Biochemist: The target is a MORN repeat variant from Bacteroidota, with this sequence: MIRVNENDPDLEYAGIDAGGGNMYNYKGEPFTGAIVDLYPNGDLRGLAEFRNGYTDGMQADYYANGQVKEQYYTKYNRMYDSYKFWAESGKLLIHVEHDKNGEVISRFIDKEKSI

The starting design is a 71-residue minibinder: GPSLAEILDWMDRHWENVARAAASGDFTEDDLFDDSTTPSELPTIEEVAELLKRYPLSALRDAVRHNRALQ

A model of the two together, with the target as the first chain:
């Protein structure tokens, strides 16, 4: 899968689809691959997978210390399978499972806010 | 009141609270704001709640990411 930086001059923002997801073209074609954004020191900050211009696949954000912060999956701009959110310490705070139709089938939510 | 860009920036900086509220599907002002939230950065609960009711969390994450890229 091709990875492209969010500031790549060949990435063209194509607006928001009906589901609220960002759309992109790359070198004049609907983008398939991953867009990454980086912290100032070059460490990975965010990763968003696309298919045919739409968010599709894994979506992830990371803390500056490299710990995963948020990871979820979309298909046609709808969440499905799993959504996970962690504290900077690495403690899992939120875990939501979805069925094949995108409906929630289980939830875990740590009620204590991170420090 | 705050602009959409300001609300999205606030949501990015407090995303843990936003994500927790969205995952629960039932939240109060205390769920969105904590001791680390400064008074000068508070959008109204209604503005944030309206976004959480209208849009799925994935769409809000995308909007926050796009707003961040514009900065």
């Amino acid at each position: 899968m091709i990875r492209v930086n969010e500031n790549d001059p060949d990435l063209e923002y194509a607006g928001i689809d009906a589901g609220g997801g960002n759309m992109y073209n790359y070198k004049g074609e609907p983008f398939t691959g991953a867009i990454v954004d980086l912290y100032p020191n070059g460490d990975l900050r965010g990763l968003a997978e696309f298919r045919n211009g739409y968010t599709d696949g894994m979506q992830a954000d990371y803390y500056a210390n490299g710990q995963v912060k948020e990871q979820y999956y979309t298909k046609y701009n709808r969440m499905y399978d799993s959504y996970k959110f962690w504290a900077e310490s690495g403690k899992l705070l939120i875990h939501v499972e979805h069925d094949k139709n995108g409906e929630v089938i289980s939830r875990f939510i740590d009620k204590e806010k991170s420090i | 009141g705050p602009s959409l860009a300001e609300i999205l920036d606030w949501m990015d900086r407090h995303w843990e609270n936003v994500a927790r509220a969205a995952a629960s599907g039932d939240f109060t002002e205390d769920d969105l704001f904590d001791d680390s939230t400064t008074p000068s950065e508070l959008p109204t609960i209604e503005e944030v709640a309206e976004l959480l009711k209208r849009y799925p969390l994935s769409a809000l994450r995308d909007a926050v990411r796009h707003n961040r890229a514009l900065q």

Where does it sit?

Structural biologist: Its second and fourth helices lie against the target's strands and neighbouring loops. The target offers acidic Asp37, Asp61 and Glu70, along with nonpolar surface at Tyr72, Met79 and Phe85. All structures and binding effects here are computed, not measured. Each candidate is compared with the template, the best design so far.

Biochemist: Binder Arg61, in helix 4, forms salt bridges with target Asp61 and Glu70 and rests against Tyr72, near Lys69. Does p.Arg61Pro strengthen binding?

Structural biologist: No, predicted binding gets far weaker, and no reliable bound arrangement emerges. Proline removes the positive charge and may also distort the helix.

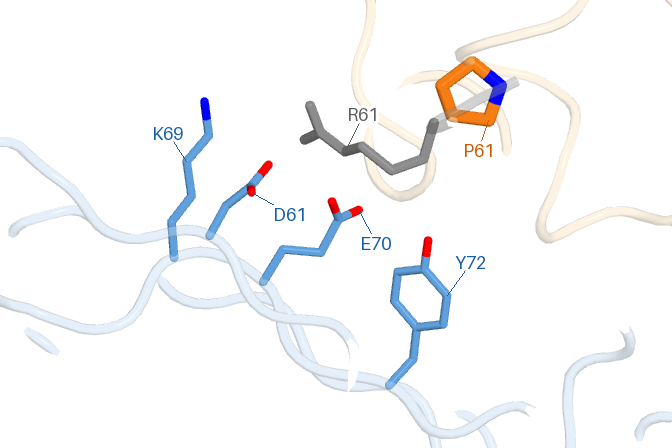
The p.Arg61Pro site, with the old side chain gray, the new one orange, and target Asp61, Lys69, Glu70 and Tyr72 blue. Throughout, dashed lines are the polar contacts of just the one model drawn; the discussion ignores those that don't recur across predictions.

Biochemist: Binder Ala23 touches target Ile109 and hydrogen-bonds through its backbone to Arg107, while binder Leu57 meets target Met79 and Tyr83. What's p.Ala23Leu + p.Leu57Arg likely to do to binding?

Structural biologist: Likely diminish it greatly. The binder can't be placed with confidence. Crowding at 23 or a charge against nonpolar surface at 57 could be responsible.

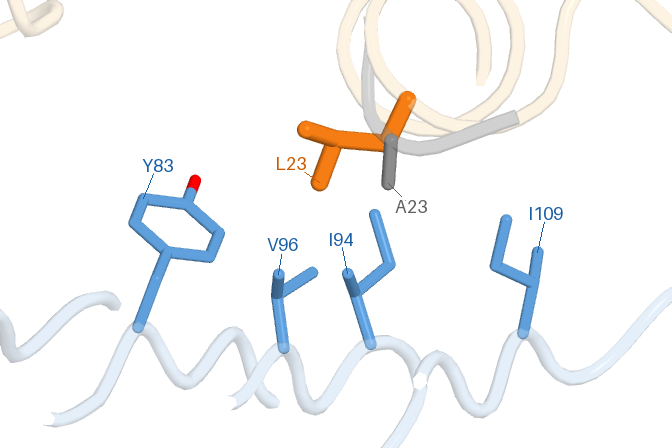
The p.Ala23Leu site with target Tyr83, Ile94, Val96 and Ile109.

Biochemist: Binder Ala59, in helix 4, touches target Gly20. Is binding lower or higher after p.Ala59Val?

Structural biologist: Higher, by prediction, so this becomes the template. Valine reaches target Gly19, Met23 and Asn77, probably filling the space between loops better. Binder Tyr55 also gains contacts with target Ile16 and Asp17, and binder Pro56 with target Arg78.

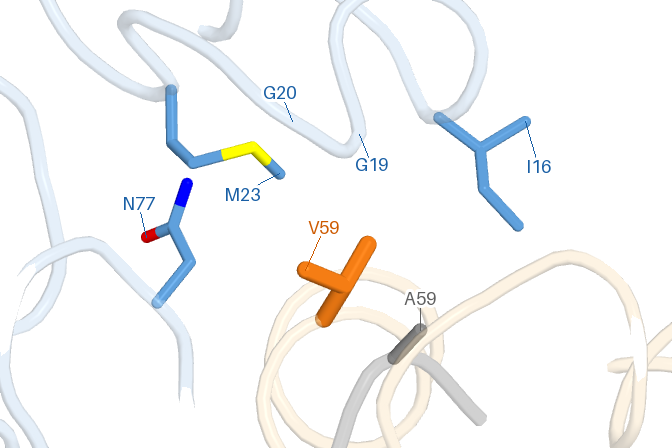
The p.Ala59Val site with target Ile16, Gly19, Gly20, Met23 and Asn77.

Biochemist: In the binder's loops, Asp26 has no lasting partner, while Tyr55 lies against target Ile16 and Gly19 and hydrogen-bonds to Asp17. What does p.Asp26Tyr + p.Tyr55Leu do to the strength of the complex?

Structural biologist: Weakens it, in the model. Neither new residue keeps hold of the target. Losing Tyr55's ring and hydroxyl is a plausible cause, though the mutations aren't separated.

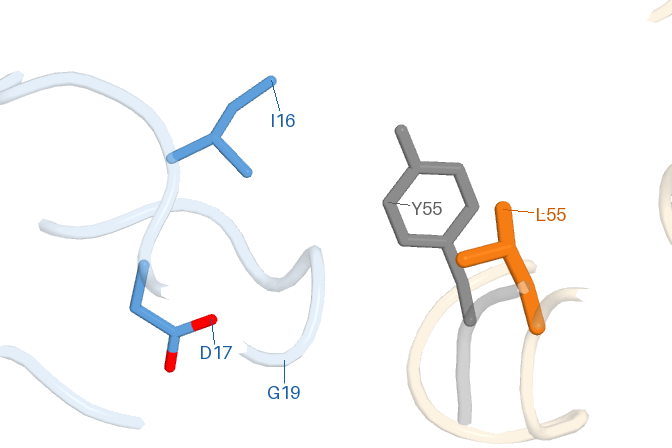
The p.Tyr55Leu site with target Ile16, Asp17 and Gly19.

Biochemist: Binder Trp15, in helix 2, leans on target Glu70 and hydrogen-bonds to it. Say what p.Trp15Ala does to the interaction.

Structural biologist: It is predicted to loosen the interaction greatly, leaving no dependable bound structure. Alanine lacks the indole that makes those contacts, but that needn't be the explanation.

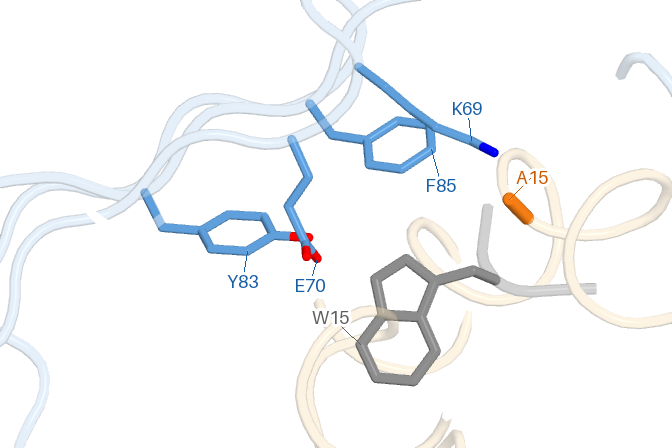
The p.Trp15Ala site with target Lys69, Glu70, Tyr83 and Phe85.

Biochemist: Binder Ser58 touches target Tyr72 and hydrogen-bonds to Asn77's backbone, and binder Arg65 pairs with target Asp37 and Asp61. Does p.Ser58Leu + p.Arg65Tyr strengthen binding?

Structural biologist: No, computed binding gets weaker. Leucine contacts target Tyr72, Thr74, Asn77 and Arg78, while tyrosine merely rests against Asp61. The lost salt bridges may outweigh the added packing.

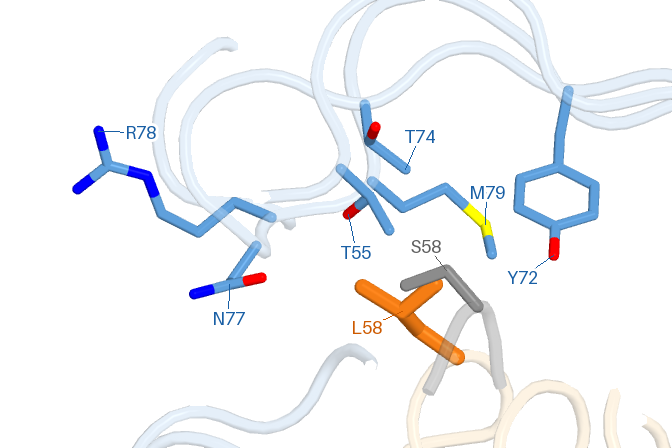
The p.Ser58Leu site with target Tyr72, Thr74, Asn77 and Arg78.

Biochemist: Binder Arg61 pairs with target Asp61 and Glu70, while binder Asp62 only grazes the target around Tyr24 and Thr55. What's p.Arg61His + p.Asp62Asn likely to do?

Structural biologist: Likely diminish binding. Histidine hydrogen-bonds to target Asp61, Glu70 and Tyr72, and the asparagine's backbone to target Asn22. Mostly neutral histidine may be a poor substitute for arginine between two acids, although either mutation could contribute.

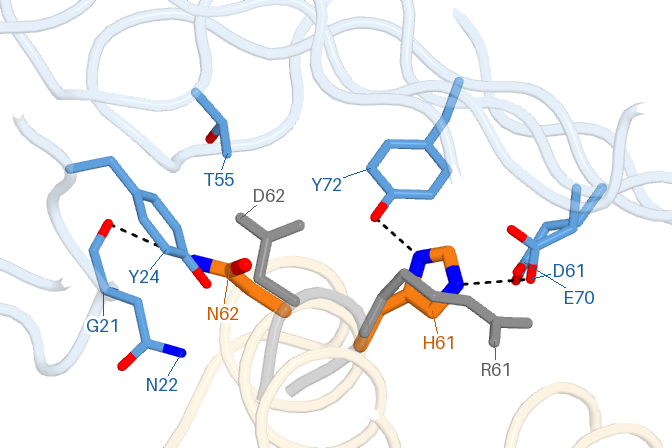
The p.Arg61His + p.Asp62Asn sites with target Asn22, Asp61, Glu70 and Tyr72.

Biochemist: Binder Val59 sits against target Gly19, Met23 and Asn77, and binder Arg61 has those same salt bridges. Is binding lower or higher after p.Val59Leu + p.Arg61Tyr?

Structural biologist: Much lower, as modelled, with no convincing placement. Tyrosine can't replace the charge, and leucine may fit the loops less well.

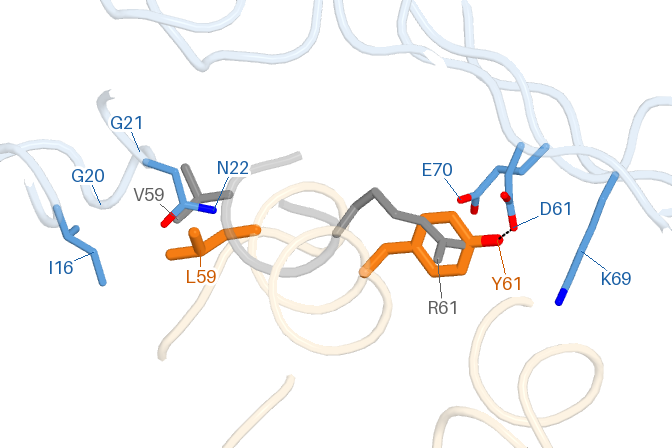
The p.Val59Leu + p.Arg61Tyr sites with target Ile16, Gly20, Asp61 and Glu70.

Biochemist: Binder Arg68, late in helix 4, forms a salt bridge with target Asp37 and lies against the similarly charged Arg45. What does p.Arg68Phe do to the strength of the complex?

Structural biologist: Weakens it, according to the prediction. Phenylalanine meets target Asn22 instead, and binder Ala19 and Tyr55 lose target Phe85 and Ile16, respectively. The salt bridge may help position the whole binder.

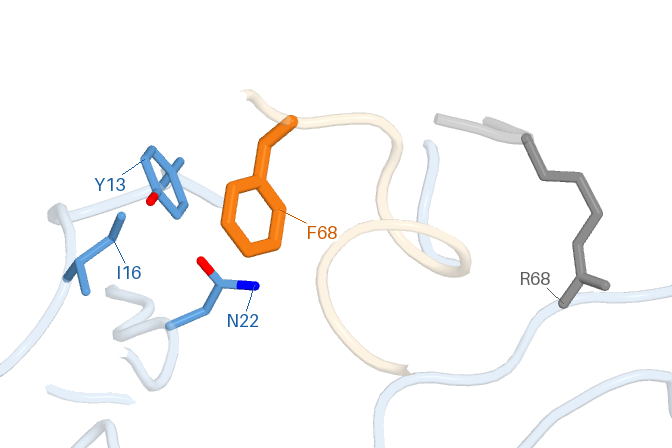
The p.Arg68Phe site with target Tyr13, Ile16 and Asn22, the old binder overlaid on the new pose.

Biochemist: Binder Ser58 still contacts target Tyr72 and Asn77, and binder Arg61 the two acids. Say what p.Ser58His + p.Arg61Met does to the interaction.

Structural biologist: It loosens the modelled interaction sharply. Histidine keeps target Tyr72 but loses the hydrogen bond, and methionine hardly reaches Asp61 or Glu70. That suggests length without charge is insufficient at 61, though histidine may share the blame.

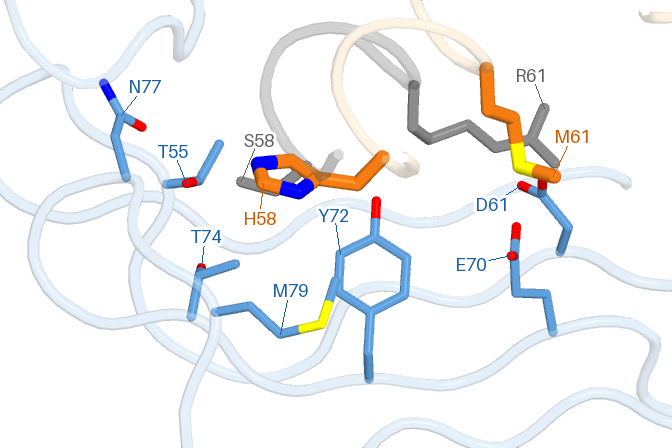
The p.Ser58His + p.Arg61Met sites with target Asp61, Glu70, Tyr72 and Asn77.

Biochemist: Binder Trp15 contacts target Glu70, while Asp31, in a binder loop, has no consistent partner. Does p.Trp15Ala + p.Asp31Ala strengthen binding?

Structural biologist: Yes, it strengthens predicted binding, and both mutations join the template. Ala15 touches target Phe85, binder Asp12 gains a salt bridge with target Arg45, and binder Leu60 meets target Ile16. Since p.Trp15Ala alone fares so poorly on the same template, p.Asp31Ala makes the difference here, but the contacts don't explain how: Ala31 has no consistent partner either.

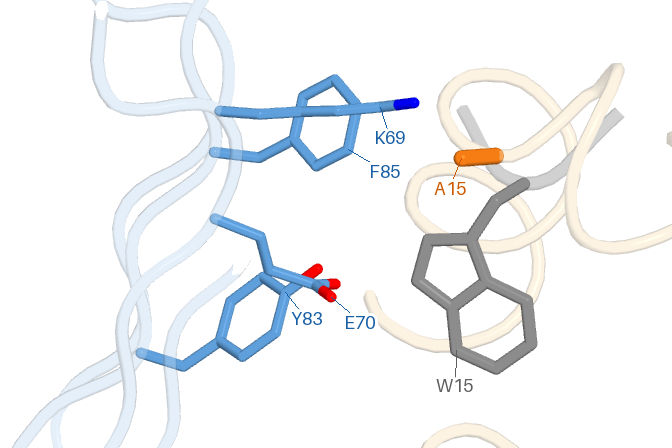
The p.Trp15Ala site with target Lys69, Glu70, Tyr83 and Phe85.

Biochemist: Binder Arg65 now pairs with target Asp61 and hydrogen-bonds to Tyr72. What's p.Arg65Tyr likely to do to binding?

Structural biologist: Likely diminish it severely, with no trustworthy complex emerging. This time the mutation stands alone, supporting the idea that the acidic patch favors a positive charge at 65.

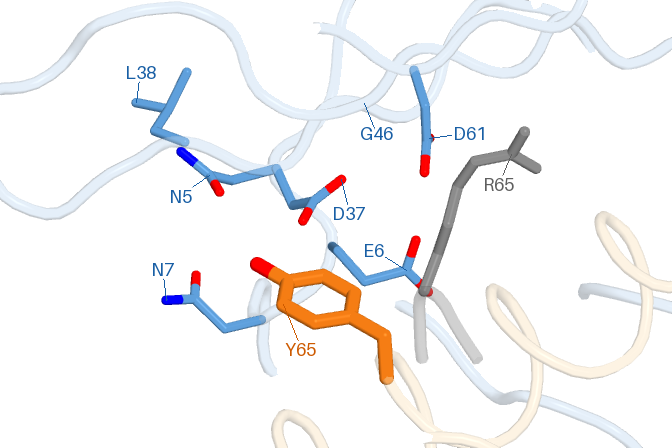
The p.Arg65Tyr site with target Glu6, Asp37 and Asp61, the variant overlaid on the template's pose.

Biochemist: Binder Ala19 touches target Phe85, and binder Arg68 pairs with target Asp37 and Asp61 beside Arg45. Is binding lower or higher after p.Ala19Lys + p.Arg68Met?

Structural biologist: Far lower, by prediction, and the binder's position is uncertain. Lysine may crowd the aromatic ring, while methionine can't form salt bridges.

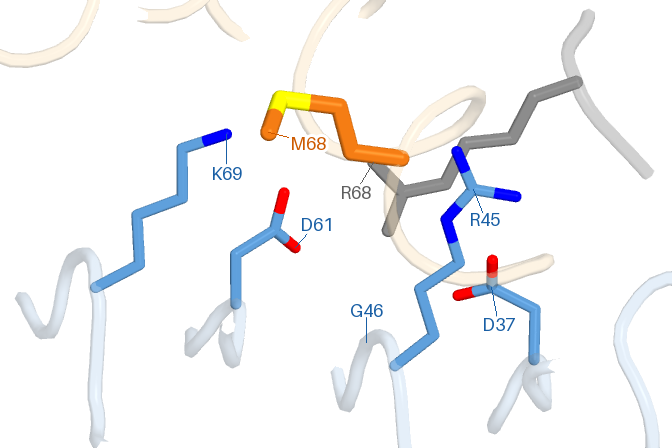
The p.Arg68Met site with target Asp37, Arg45 and Asp61, the variant overlaid on the template's pose.

Biochemist: Binder Leu57 rests on target Met79 and Tyr83, while binder Asp62 skims the target around Met23 and Thr55. What does p.Leu57Phe + p.Asp62Leu do to the strength of the complex?

Structural biologist: Weakens it greatly, as computed. Phenylalanine keeps the same partners and leucine touches target Thr55, but binder Tyr55 loses target Ile16 and Asp17. The added bulk may shift the binder off that edge.

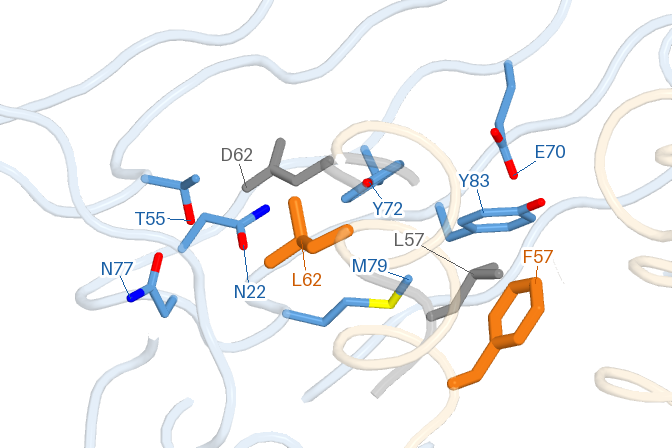
The p.Leu57Phe + p.Asp62Leu sites with target Asn22, Thr55, Met79 and Tyr83.

Biochemist: Binder Asp12, in helix 1, pairs with target Arg45 near Asp61, and binder Ser58 hydrogen-bonds to target Asn77's backbone. Say what p.Asp12Glu + p.Ser58Asp does to the interaction.

Structural biologist: It is expected to loosen it greatly. Glutamate keeps the salt bridge, while aspartate loses the hydrogen bond and lies against target Tyr72 and Met79. A charge on that nonpolar surface may be costly, though its effect isn't isolated.

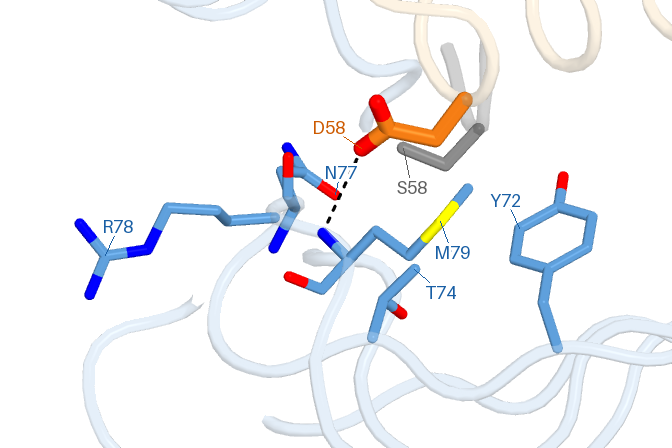
The p.Ser58Asp site with target Tyr72, Thr74, Asn77 and Met79.

Biochemist: Asp30, in a binder loop, makes no sustained target contact. Does p.Asp30Glu strengthen binding?

Structural biologist: No, predicted binding stays about the same, so the template stands. Glutamate keeps the charge and likewise finds no partner, which probably explains it.

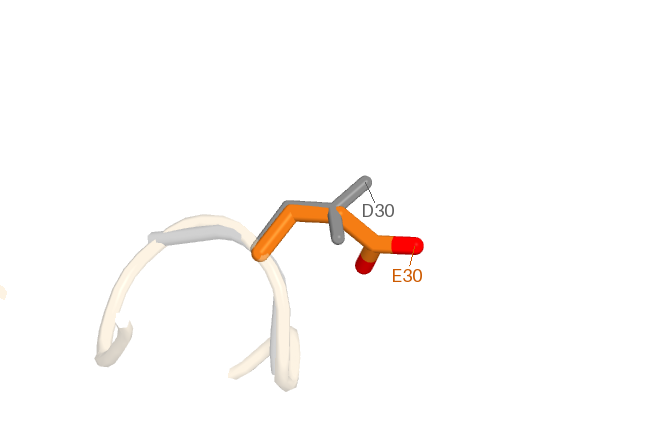
The p.Asp30Glu site, with no target residue close enough to draw.

Biochemist: Binder loop residue Asp34 brushes target Lys113, and binder Arg68 pairs with target Asp37 and Asp61. What's p.Asp34Trp + p.Arg68Tyr likely to do to binding?

Structural biologist: Likely diminish it sharply. Tryptophan lies against target Lys113 and tyrosine against Tyr13. The salt bridges are gone, a plausible cost shared with the other replacements at 68, though tryptophan may contribute.

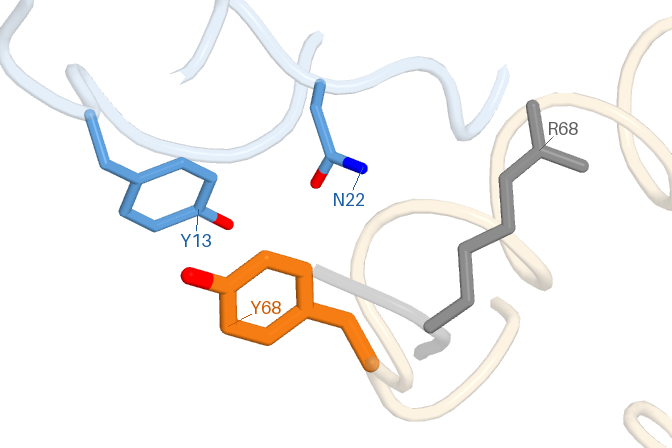
The p.Arg68Tyr site with target Tyr13 and Asn22, the old binder overlaid on the new pose.

Biochemist: Binder loop residue Phe33 has no regular partner, and binder Ser58 hydrogen-bonds to target Asn77's backbone. Is binding lower or higher after p.Phe33Met + p.Ser58Pro?

Structural biologist: Higher, as modelled, and both are kept. Methionine's backbone hydrogen-bonds to target Lys113, while proline nestles against Tyr72, Thr74, Asn77 and Met79. Position 58 is near the start of helix 4, where proline is generally easier to accommodate than farther in. Its compact ring may suit this surface, but neither mutation can take sole credit.

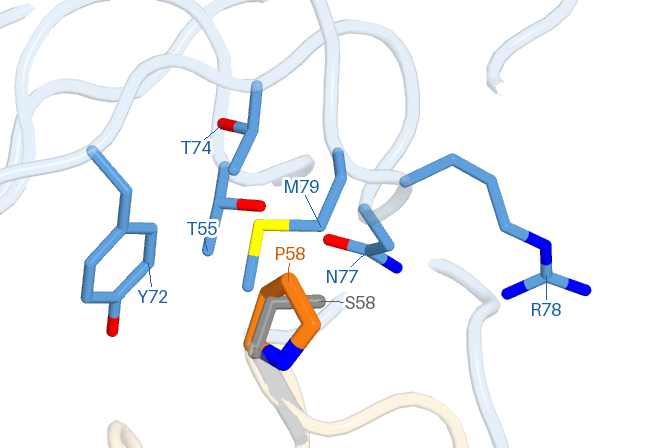
The p.Ser58Pro site with target Tyr72, Thr74, Asn77 and Met79.

Biochemist: Which design comes out best overall?

Structural biologist: That one, carrying p.Trp15Ala + p.Asp31Ala + p.Phe33Met + p.Ser58Pro + p.Ala59Val. It has a confidently modelled interface and is predicted to bind far better than the start. Its sequence is: GPSLAEILDWMDRHAENVARAAASGDFTEDALMDDSTTPSELPTIEEVAELLKRYPLPVLRDAVRHNRALQ

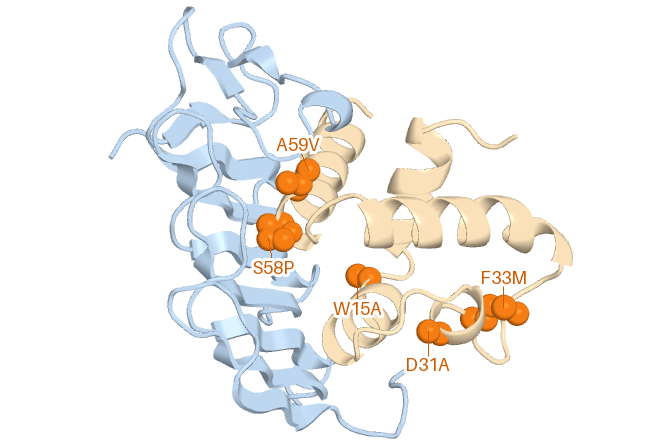
The whole final complex, target pale blue and binder pale orange, with side chains that differ from the start as orange spheres.

Biochemist: So what does this target want from a binder?

Structural biologist: The predictions favor arginines at binder positions 61, 65 and 68, along one face of helix 4, opposite target Asp37, Asp61 and Glu70. Every candidate replacing one of them fares worse.

Nearby they favor valine over alanine at binder position 59, against the target's loops. With less certainty, because the mutations come in pairs, they favor binder Tyr55 on target Ile16, binder Leu57 on target Met79, and binder Pro58 on target Tyr72, accompanied by binder Met33. On helix 2, small Ala19 and Ala23 sit against target Phe85 and Ile109, while binder Ala15 is favored only alongside Ala31.

They argue against neutral replacements for those arginines and against proline within helix 4 at 61. More tentatively, they discourage charge at 57 or 58, and extra bulk at 19, 23, 57 or 62.